The target is a bacterial thiamine-binding protein of the MTH1187 family: MPMFQITIIPITGKTNIGVSDYIAEIIQFLKESKADYTLTPTATVVNCDTIEECFATMYKMHTLLFDRHNLPRIITNIMIDDRRDIKATPQDKIRDVEDKLI

The starting binder is a nanobody: QVQLVESGGGLVQAGGSLRLSCAASRSNITVFWLGWYRQAPGKQRELVADISKSGGAFYADSVKGRFTIARDNAKNTAYLQMNSLKPEDTAVYYCNALYFLEELRELWGQGTQVTVSS

Computed backbone of the complex, before any changes:
């Protein structure tokens, strides 16, 4: 099943504007949309049923703040992991690395 | 080519209700999100409500508790029930679909006027 890791960086053009309020808005959107997500300190990980759903979700996450606010710029970094030979979860990937620690 | 067929809208007194509907013209496509945006004169278009393929719904703060979105995946149709309407809800309401047909596409309806008189 495909997954992606996404970091959304809103550029407000102003100092003293808390970016965390904007990130909370995006996370609230994922929560209310019943997405399978995990928030980390630097990124959000989302599992999808298909690669098409990954791209649709990325689109909604990137555009949400533009649709709700007058922001001049958003920088978004994305990593996609589309493994089709086995069915693995983000937790399985973490466990696989942990099992190899000496 | 996919088109959105919109219905509903009109003039209603404050406190009244309206129901909008929006159907994609093809039933054999996957529509990931269906929803509504609205635009009042002199204002930016804003998201009102959106519903994912899995049935998860998102609402603008200004409409939470008053509006309800639902969808019928077999018909690629969304419904927006608008209750307790206020004059500030007056706008053109645009249906929006995010779907996949060989590539990810976004499609807008032609818009439906909703007017709420005080």
């Amino acid at each position: 099943m495909p997954m992606f890791q996404i970091t959304i960086i809103p550029i407000t053009g102003k100092t003293n504007i808390g970016v965390s309020d904007y990130i909370a808005e995006i996370i609230q959107f994922l929560k209310e949309s019943k997405a399978d997500y995990t928030l980390t300190p630097t990124a959000t990980v989302v599992n999808c049923d298909t690669i098409e759903e990954c791209f649709a979700t990325m689109y909604k996450m990137h555009t949400l703040l533009f649709d709700r606010h007058n922001l001049p710029r958003i920088i978004t970094n994305i990593m996609i992991d589309d493994r089709r030979d086995i069915k693995a979860t983000p937790q399985d990937k973490i466990r696989d690395v942990e099992d190899k620690l000496i | 080519q996919v088109q959105l067929v919109e219905s509903g809208g009109g003039l209603v007194q404050a406190g009244g209700s309206l129901r909008l509907s929006c159907a994609a013209s093809r039933s054999n496509i996957t529509v990931f999100w269906l929803g509504w945006y609205r635009q009042a004169p002199g204002k930016q278009r804003e998201l009102v409500a959106d519903i994912s393929k899995s049935g998860g719904a998102f609402y603008a703060d200004s409409v939470k508790g008053r509006f309800t979105i639902a969808r019928d995946n077999a018909k690629n149709t969304a419904y927006l029930q608008m209750n307790s309407l206020k004059p500030e809800d007056t706008a053109v309401y645009y249906c929006n679909a995010l779907y996949f047909l060989e590539e990810l596409r976004e499609l807008w309806g032609q818009g439906t006027q909703v007017t709420v008189s005080s």

Residues are numbered sequentially along each chain, not by an antibody scheme. The site is mostly helical, with the target's Phe29, Ala56 and Tyr59 lying among charged residues such as Glu32, Glu52, Glu53, Lys60, Asp67 and Arg68. The binder meets it with all three CDR loops and part of its framework.

Every structure and every effect on binding described here is a computed prediction, not a measurement. Each step mutates the incumbent, the best design so far, and is compared with it.

The first step puts methionine in place of the binder's Phe100, in CDR3, and the design ranks about the same. Either side chain lies against the target's Glu52, so the ring seems dispensable. The binder's Leu104 loses contact with the target's Tyr59, but the ranking does not reflect it. Phe100 stays.

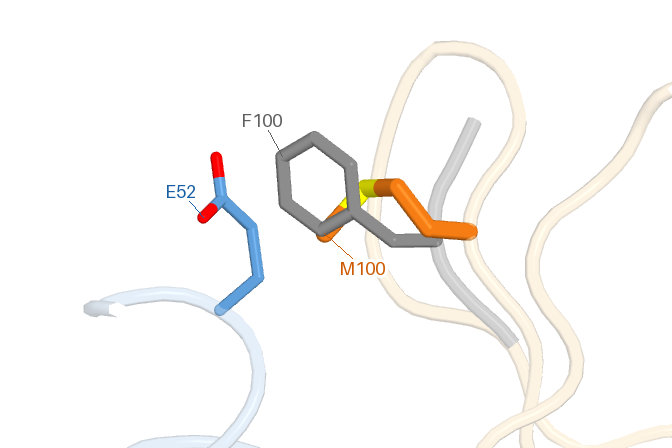
Methionine in place of Phe100 beside the target's Glu52, with the old side chain gray, the new one orange and target residues blue. Dashes in these pictures mark polar contacts in a single prediction; the text goes by what most predictions agree on, which may be fewer bonds.

Next come two mutations in the binder's CDR2, tyrosine in place of Ser54 and threonine in place of Phe58. The pair ranks higher and becomes the incumbent. Serine only grazed the target's Ser33, whereas tyrosine reaches far enough to hydrogen-bond with its Asp49 and Glu53. The binder's Lys53 gains salt bridges to the same acids, while its Leu104 leaves the target's Tyr59. Threonine keeps contact with the target's Phe29 and Glu32 but gives up Leu64 and Arg68. This step alone cannot divide the credit.

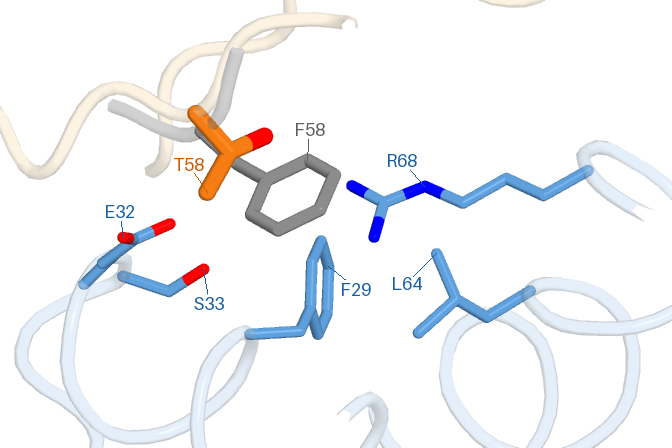
Threonine in place of Phe58, with the target's Phe29, Glu32, Ser33, Leu64 and Arg68.

With aspartate in place of the binder's new Tyr54, the design ranks lower. The hydrogen bonds to the target's Asp49 and Glu53 vanish, and a negative charge now sits near Glu53. Lost bonding and repulsion probably both contribute.

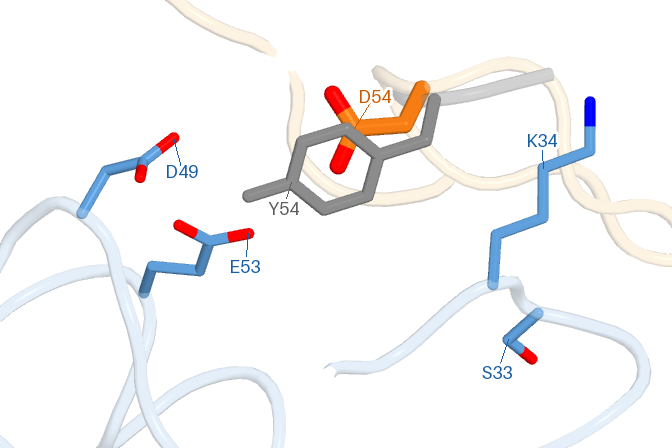
Aspartate in place of Tyr54, with the target's Ser33, Lys34, Asp49 and Glu53.

Tyrosine in place of the binder's Phe32, in CDR1, ranks lower. Both rings rest on the target's Glu52, Glu53 and Ala56, so the contacts offer no explanation. The added hydroxyl may be awkward to accommodate.

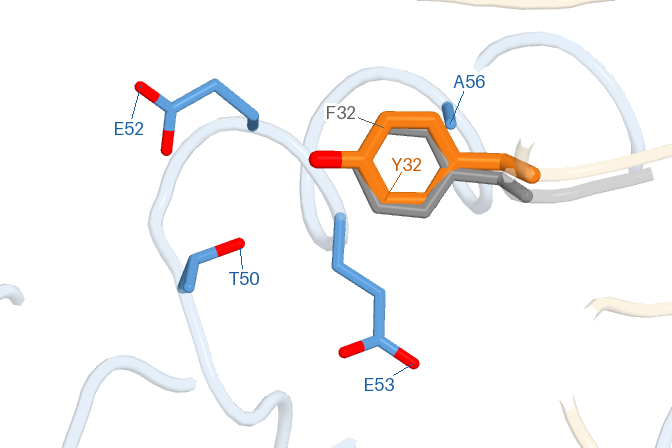
Tyrosine in place of Phe32, with the target's Thr50, Glu52, Glu53 and Ala56.

Asparagine in place of the binder's Phe100 ranks higher and is carried forward. It still touches the target's Glu52, and a small polar amide may suit that charged neighbor better than the nonpolar phenylalanine or methionine. Elsewhere, the binder's Leu47 forms a main-chain hydrogen bond with the target's Asp67, and the binder's Tyr59 gains a backbone hydrogen bond to the target's Arg68. The benefit may therefore come partly from a small shift in seating.

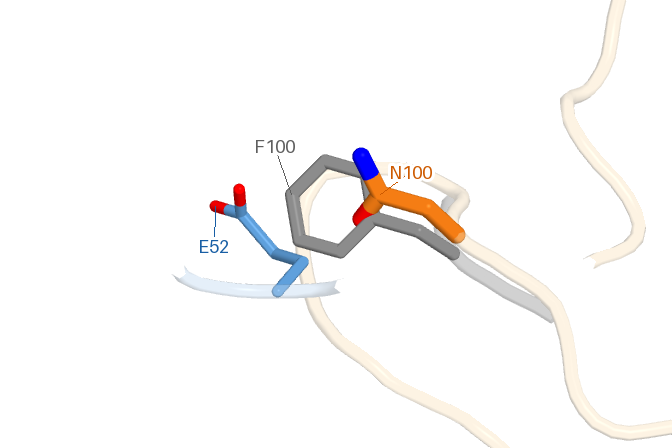
Asparagine in place of Phe100, beside the target's Glu52.

The next step combines glutamate in place of the binder's Ser52 with methionine in place of its Leu104. It ranks far lower, and the model finds no convincing way to dock it. In the incumbent, Ser52 hydrogen-bonds to the backbone of the target's Ser33, and Leu104 rests on the target's Phe55 and Ala56. A long acid could disrupt the former contact and a flexible methionine the latter, but their effects cannot be separated.

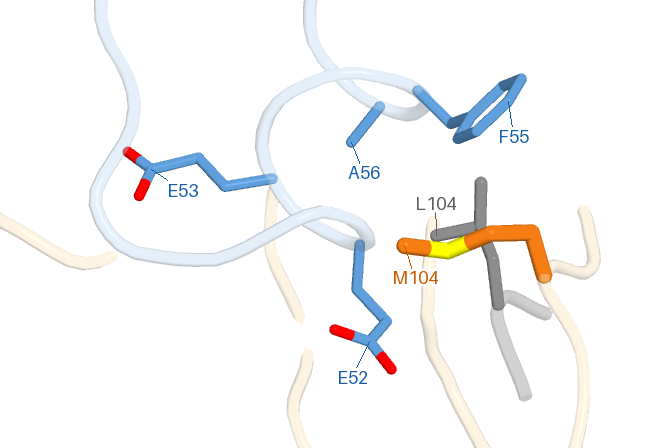
Methionine in place of Leu104, with the target's Glu52, Glu53, Phe55 and Ala56.

Aspartate in place of the binder's Gly56, in CDR2, ranks far lower and leaves the binding pose uncertain. Glycine only brushes the target's Glu32, Ser33 and Lys34. Aspartate may crowd them, repel Glu32, or strain a turn that needs glycine's flexibility.

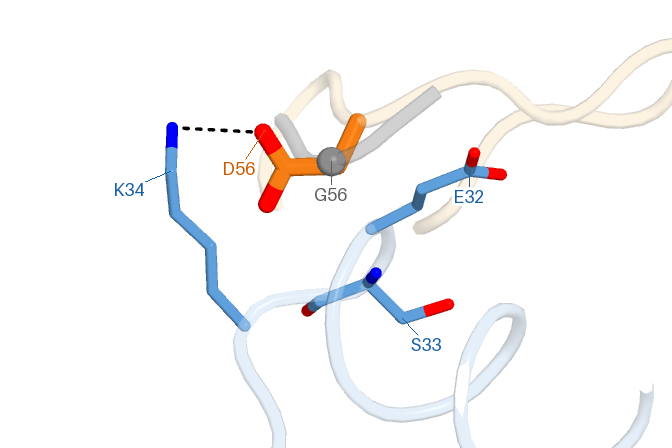
Aspartate in place of Gly56, with the target's Glu32, Ser33 and Lys34.

Phenylalanine in place of the binder's Tyr59, in CDR2, leaves the ranking about level, and the incumbent stands. The backbone hydrogen bond to the target's Arg68 gives way to a glancing contact. Neither that bond nor the hydroxyl appears essential.

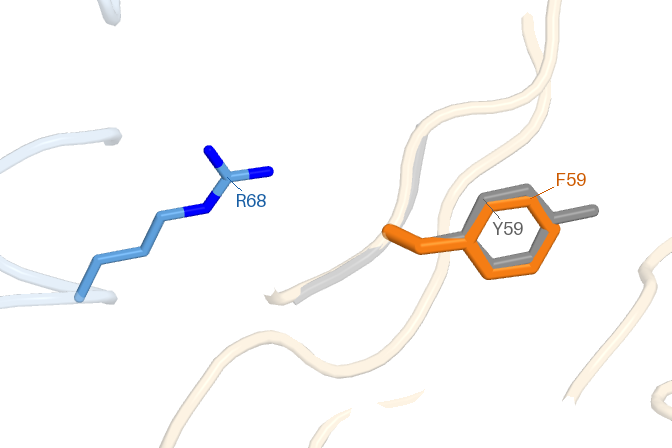
Phenylalanine in place of Tyr59, beside the target's Arg68.

With valine in place of the binder's Leu98, in CDR3, the design ranks lower. Leucine spans the target's Ala56, Tyr59 and Lys60, but the shorter valine no longer reaches Lys60. Lysine's hydrocarbon stem offers a useful packing surface, and losing it plausibly explains the drop.

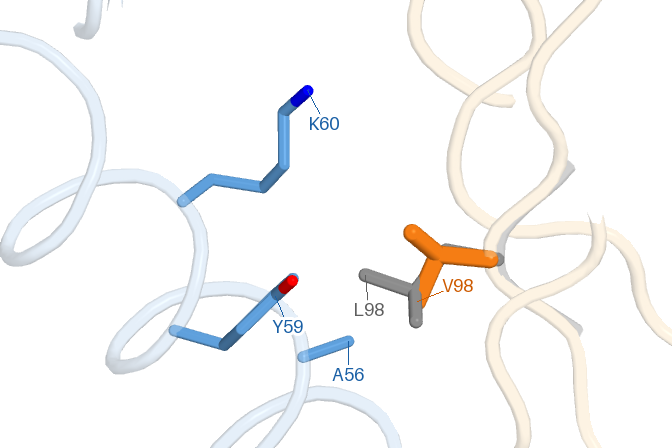
Valine in place of Leu98, with the target's Ala56, Tyr59 and Lys60.

Tryptophan in place of the binder's Phe32, together with isoleucine in place of its Leu98, ranks lower. Both residues keep their target partners, yet the binder's Lys53 loses its salt bridges to the target's Asp49 and Glu53. The larger ring or the altered branching may shift the fit, though neither is tested alone.

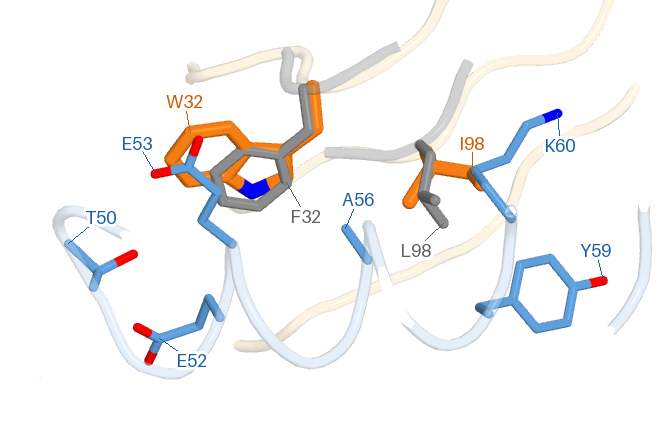
Tryptophan in place of Phe32 and isoleucine in place of Leu98, with the target's Thr50, Glu52, Glu53, Ala56, Tyr59 and Lys60.

A design with aspartate in place of the binder's Trp33, in CDR1, and valine in place of its Thr58 ranks far lower, with no reliable placement on the target. Tryptophan had covered the target's Phe29, Ser33 and Lys60, while threonine touched Phe29 and Glu32. Trading a broad ring for a small acid is the more drastic change, but valine's loss of the hydroxyl could also matter.

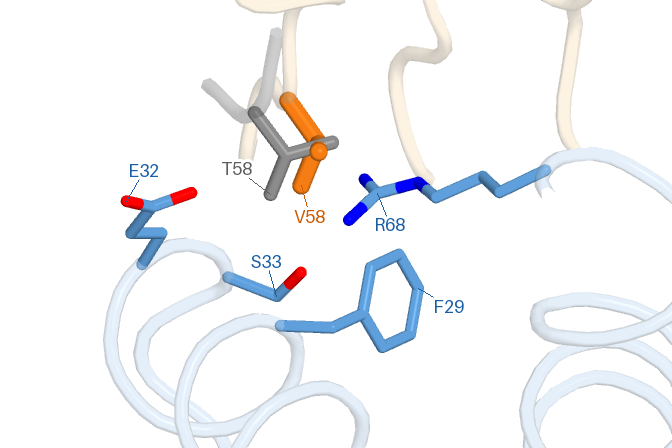
Valine in place of Thr58, with the target's Phe29, Glu32, Ser33 and Arg68.

Serine in place of the binder's Trp33, on its own, ranks far lower and likewise yields no trustworthy complex. Serine is uncharged, so removing the ring seems sufficient to do the damage. The target's Phe29 and Lys60 probably need a substantial nonpolar partner.

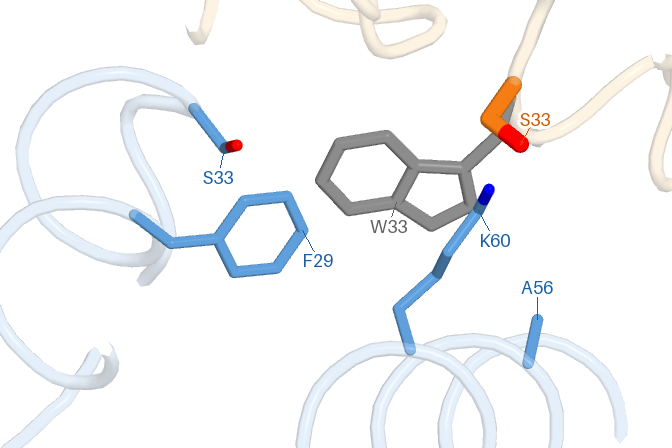
Serine in place of Trp33, with the target's Phe29, Ser33, Ala56 and Lys60.

Histidine in place of the binder's Phe32 ranks far lower, and the model cannot settle on a pose. Its smaller, more polar ring may be a poor cover for the target's Ala56 and the stems of Glu52 and Glu53. Aromatic character alone does not seem enough.

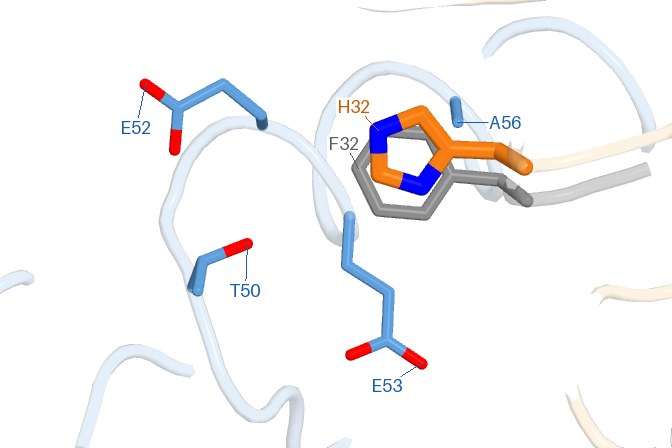
Histidine in place of Phe32, with the target's Thr50, Glu52, Glu53 and Ala56.

Restoring serine in place of the binder's Tyr54 ranks lower. In the incumbent, tyrosine lies against the target's Lys34 and Glu53 and hydrogen-bonds to Asp49 and Glu53, whereas serine merely skims Ser33 and Lys34. A new hydrogen bond from the binder's Tyr37 to the target's Lys60 does not compensate. This reversal shows that Tyr54 contributes in its own right.

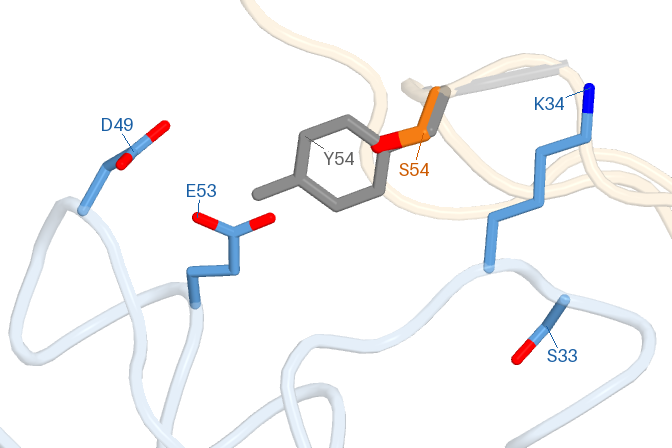
Serine in place of Tyr54, with the target's Ser33, Lys34, Asp49 and Glu53.

Tyrosine in place of the binder's Ala57, paired with arginine in place of its Leu104, ranks far lower, without a dependable docking position. Alanine, in CDR2, scarcely met the target's Glu32, and a large ring may not fit there. Arginine brings a charge to the target's nonpolar Phe55 and Ala56. Either could be responsible.

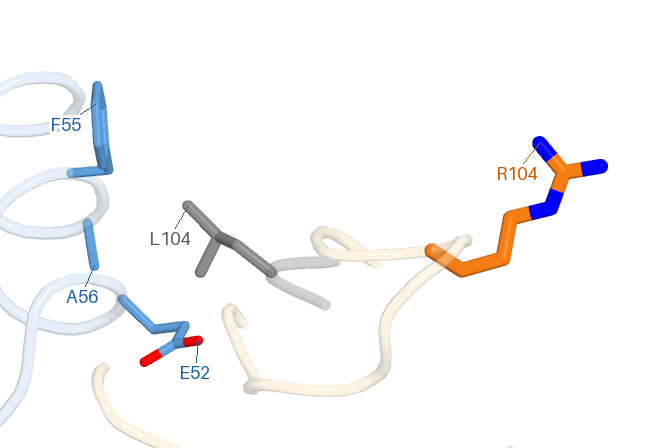
Arginine in place of Leu104, laid onto the earlier design's pose, with the target's Glu52, Phe55 and Ala56.

With glutamate in place of the binder's Gly56, the design ranks far lower and its orientation is unresolved. A longer acid does no better than aspartate beside the target's Glu32, Ser33 and Lys34. Since both replacements are acidic, it remains open whether charge, bulk or backbone shape is at fault.

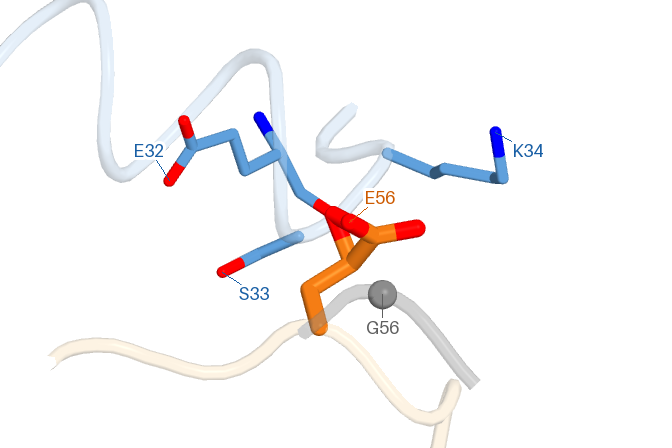
Glutamate in place of Gly56, with the target's Glu32, Ser33 and Lys34.

Asparagine in place of the binder's Ser52 ranks lower. It preserves the hydrogen bond to the backbone of the target's Ser33 but loses the packing against that residue. The neighboring binder Lys53 also loses its salt bridge to the target's Asp49, suggesting that the larger side chain nudges CDR2 out of position.

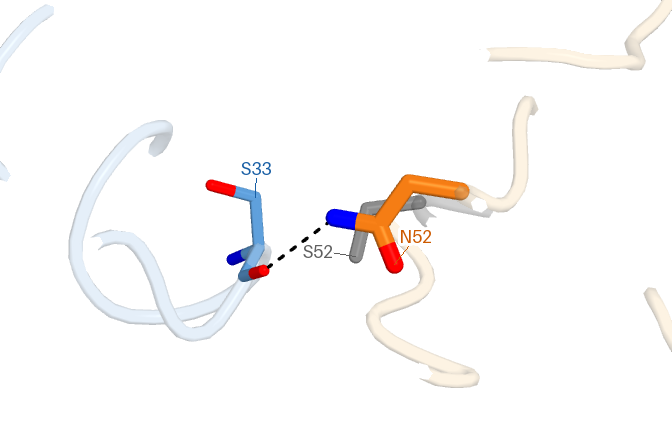
Asparagine in place of Ser52, beside the target's Ser33.

Phenylalanine in place of the binder's Trp33 ranks higher and becomes the incumbent. It retains the target's Phe29 and Lys60, releases Ser33, and gains Ala56 and Thr57. Unlike serine or aspartate, it keeps a hydrophobic ring, and its compact shape apparently settles better against the helices.

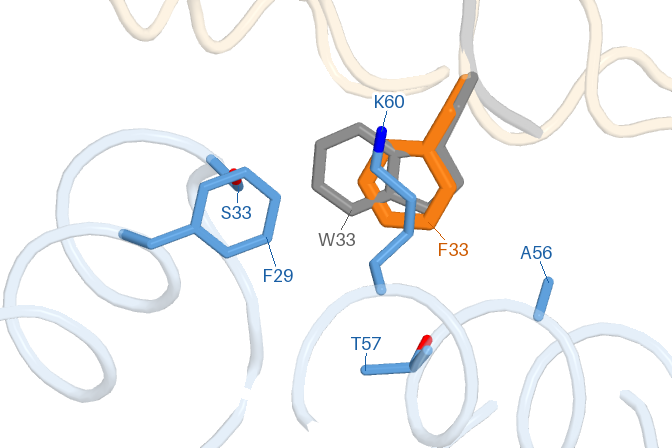
Phenylalanine in place of Trp33, with the target's Phe29, Ser33, Ala56, Thr57 and Lys60.

The best design overall thus carries Phe33, Tyr54, Thr58 and Asn100. It ranks far higher than the start, although its predicted interface is only moderately confident.

Its sequence is: QVQLVESGGGLVQAGGSLRLSCAASRSNITVFFLGWYRQAPGKQRELVADISKYGGATYADSVKGRFTIARDNAKNTAYLQMNSLKPEDTAVYYCNALYNLEELRELWGQGTQVTVSS

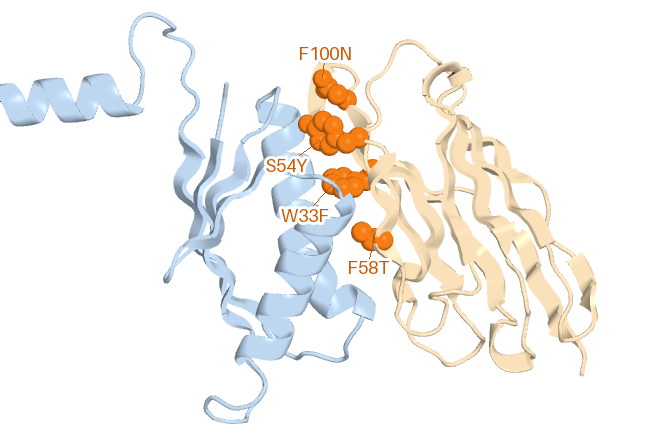
The whole final complex, with the target pale blue, the binder pale orange and side chains that differ from the start as orange spheres.

For this target, the predictions favor a hydrophobic center with polar residues around it. Phenylalanines at binder positions 32 and 33 and leucine at 98 converge on the target's Ala56 and together cover its Phe29, Tyr59 and Lys60. The binder's Leu104 adjoins them, though it is changed only in paired mutations.

At the rim, the predictions favor Tyr54 reaching the target's Asp49 and Glu53 alongside the binder's Lys53, a small hydrogen-bonding serine at binder position 52, glycine at 56 and a polar asparagine at 100. The binder's Thr58 is retained without a test of its own. Its Asp50 pairs with the target's Lys60, and its Tyr37 and Glu106 hydrogen-bond to the target's Asp67 and Tyr59 respectively, but these remain untested too.

The predictions disfavor acids at binder positions 54 and 56, small polar residues at 33, a shorter side chain at 98, and more polar rings at 32.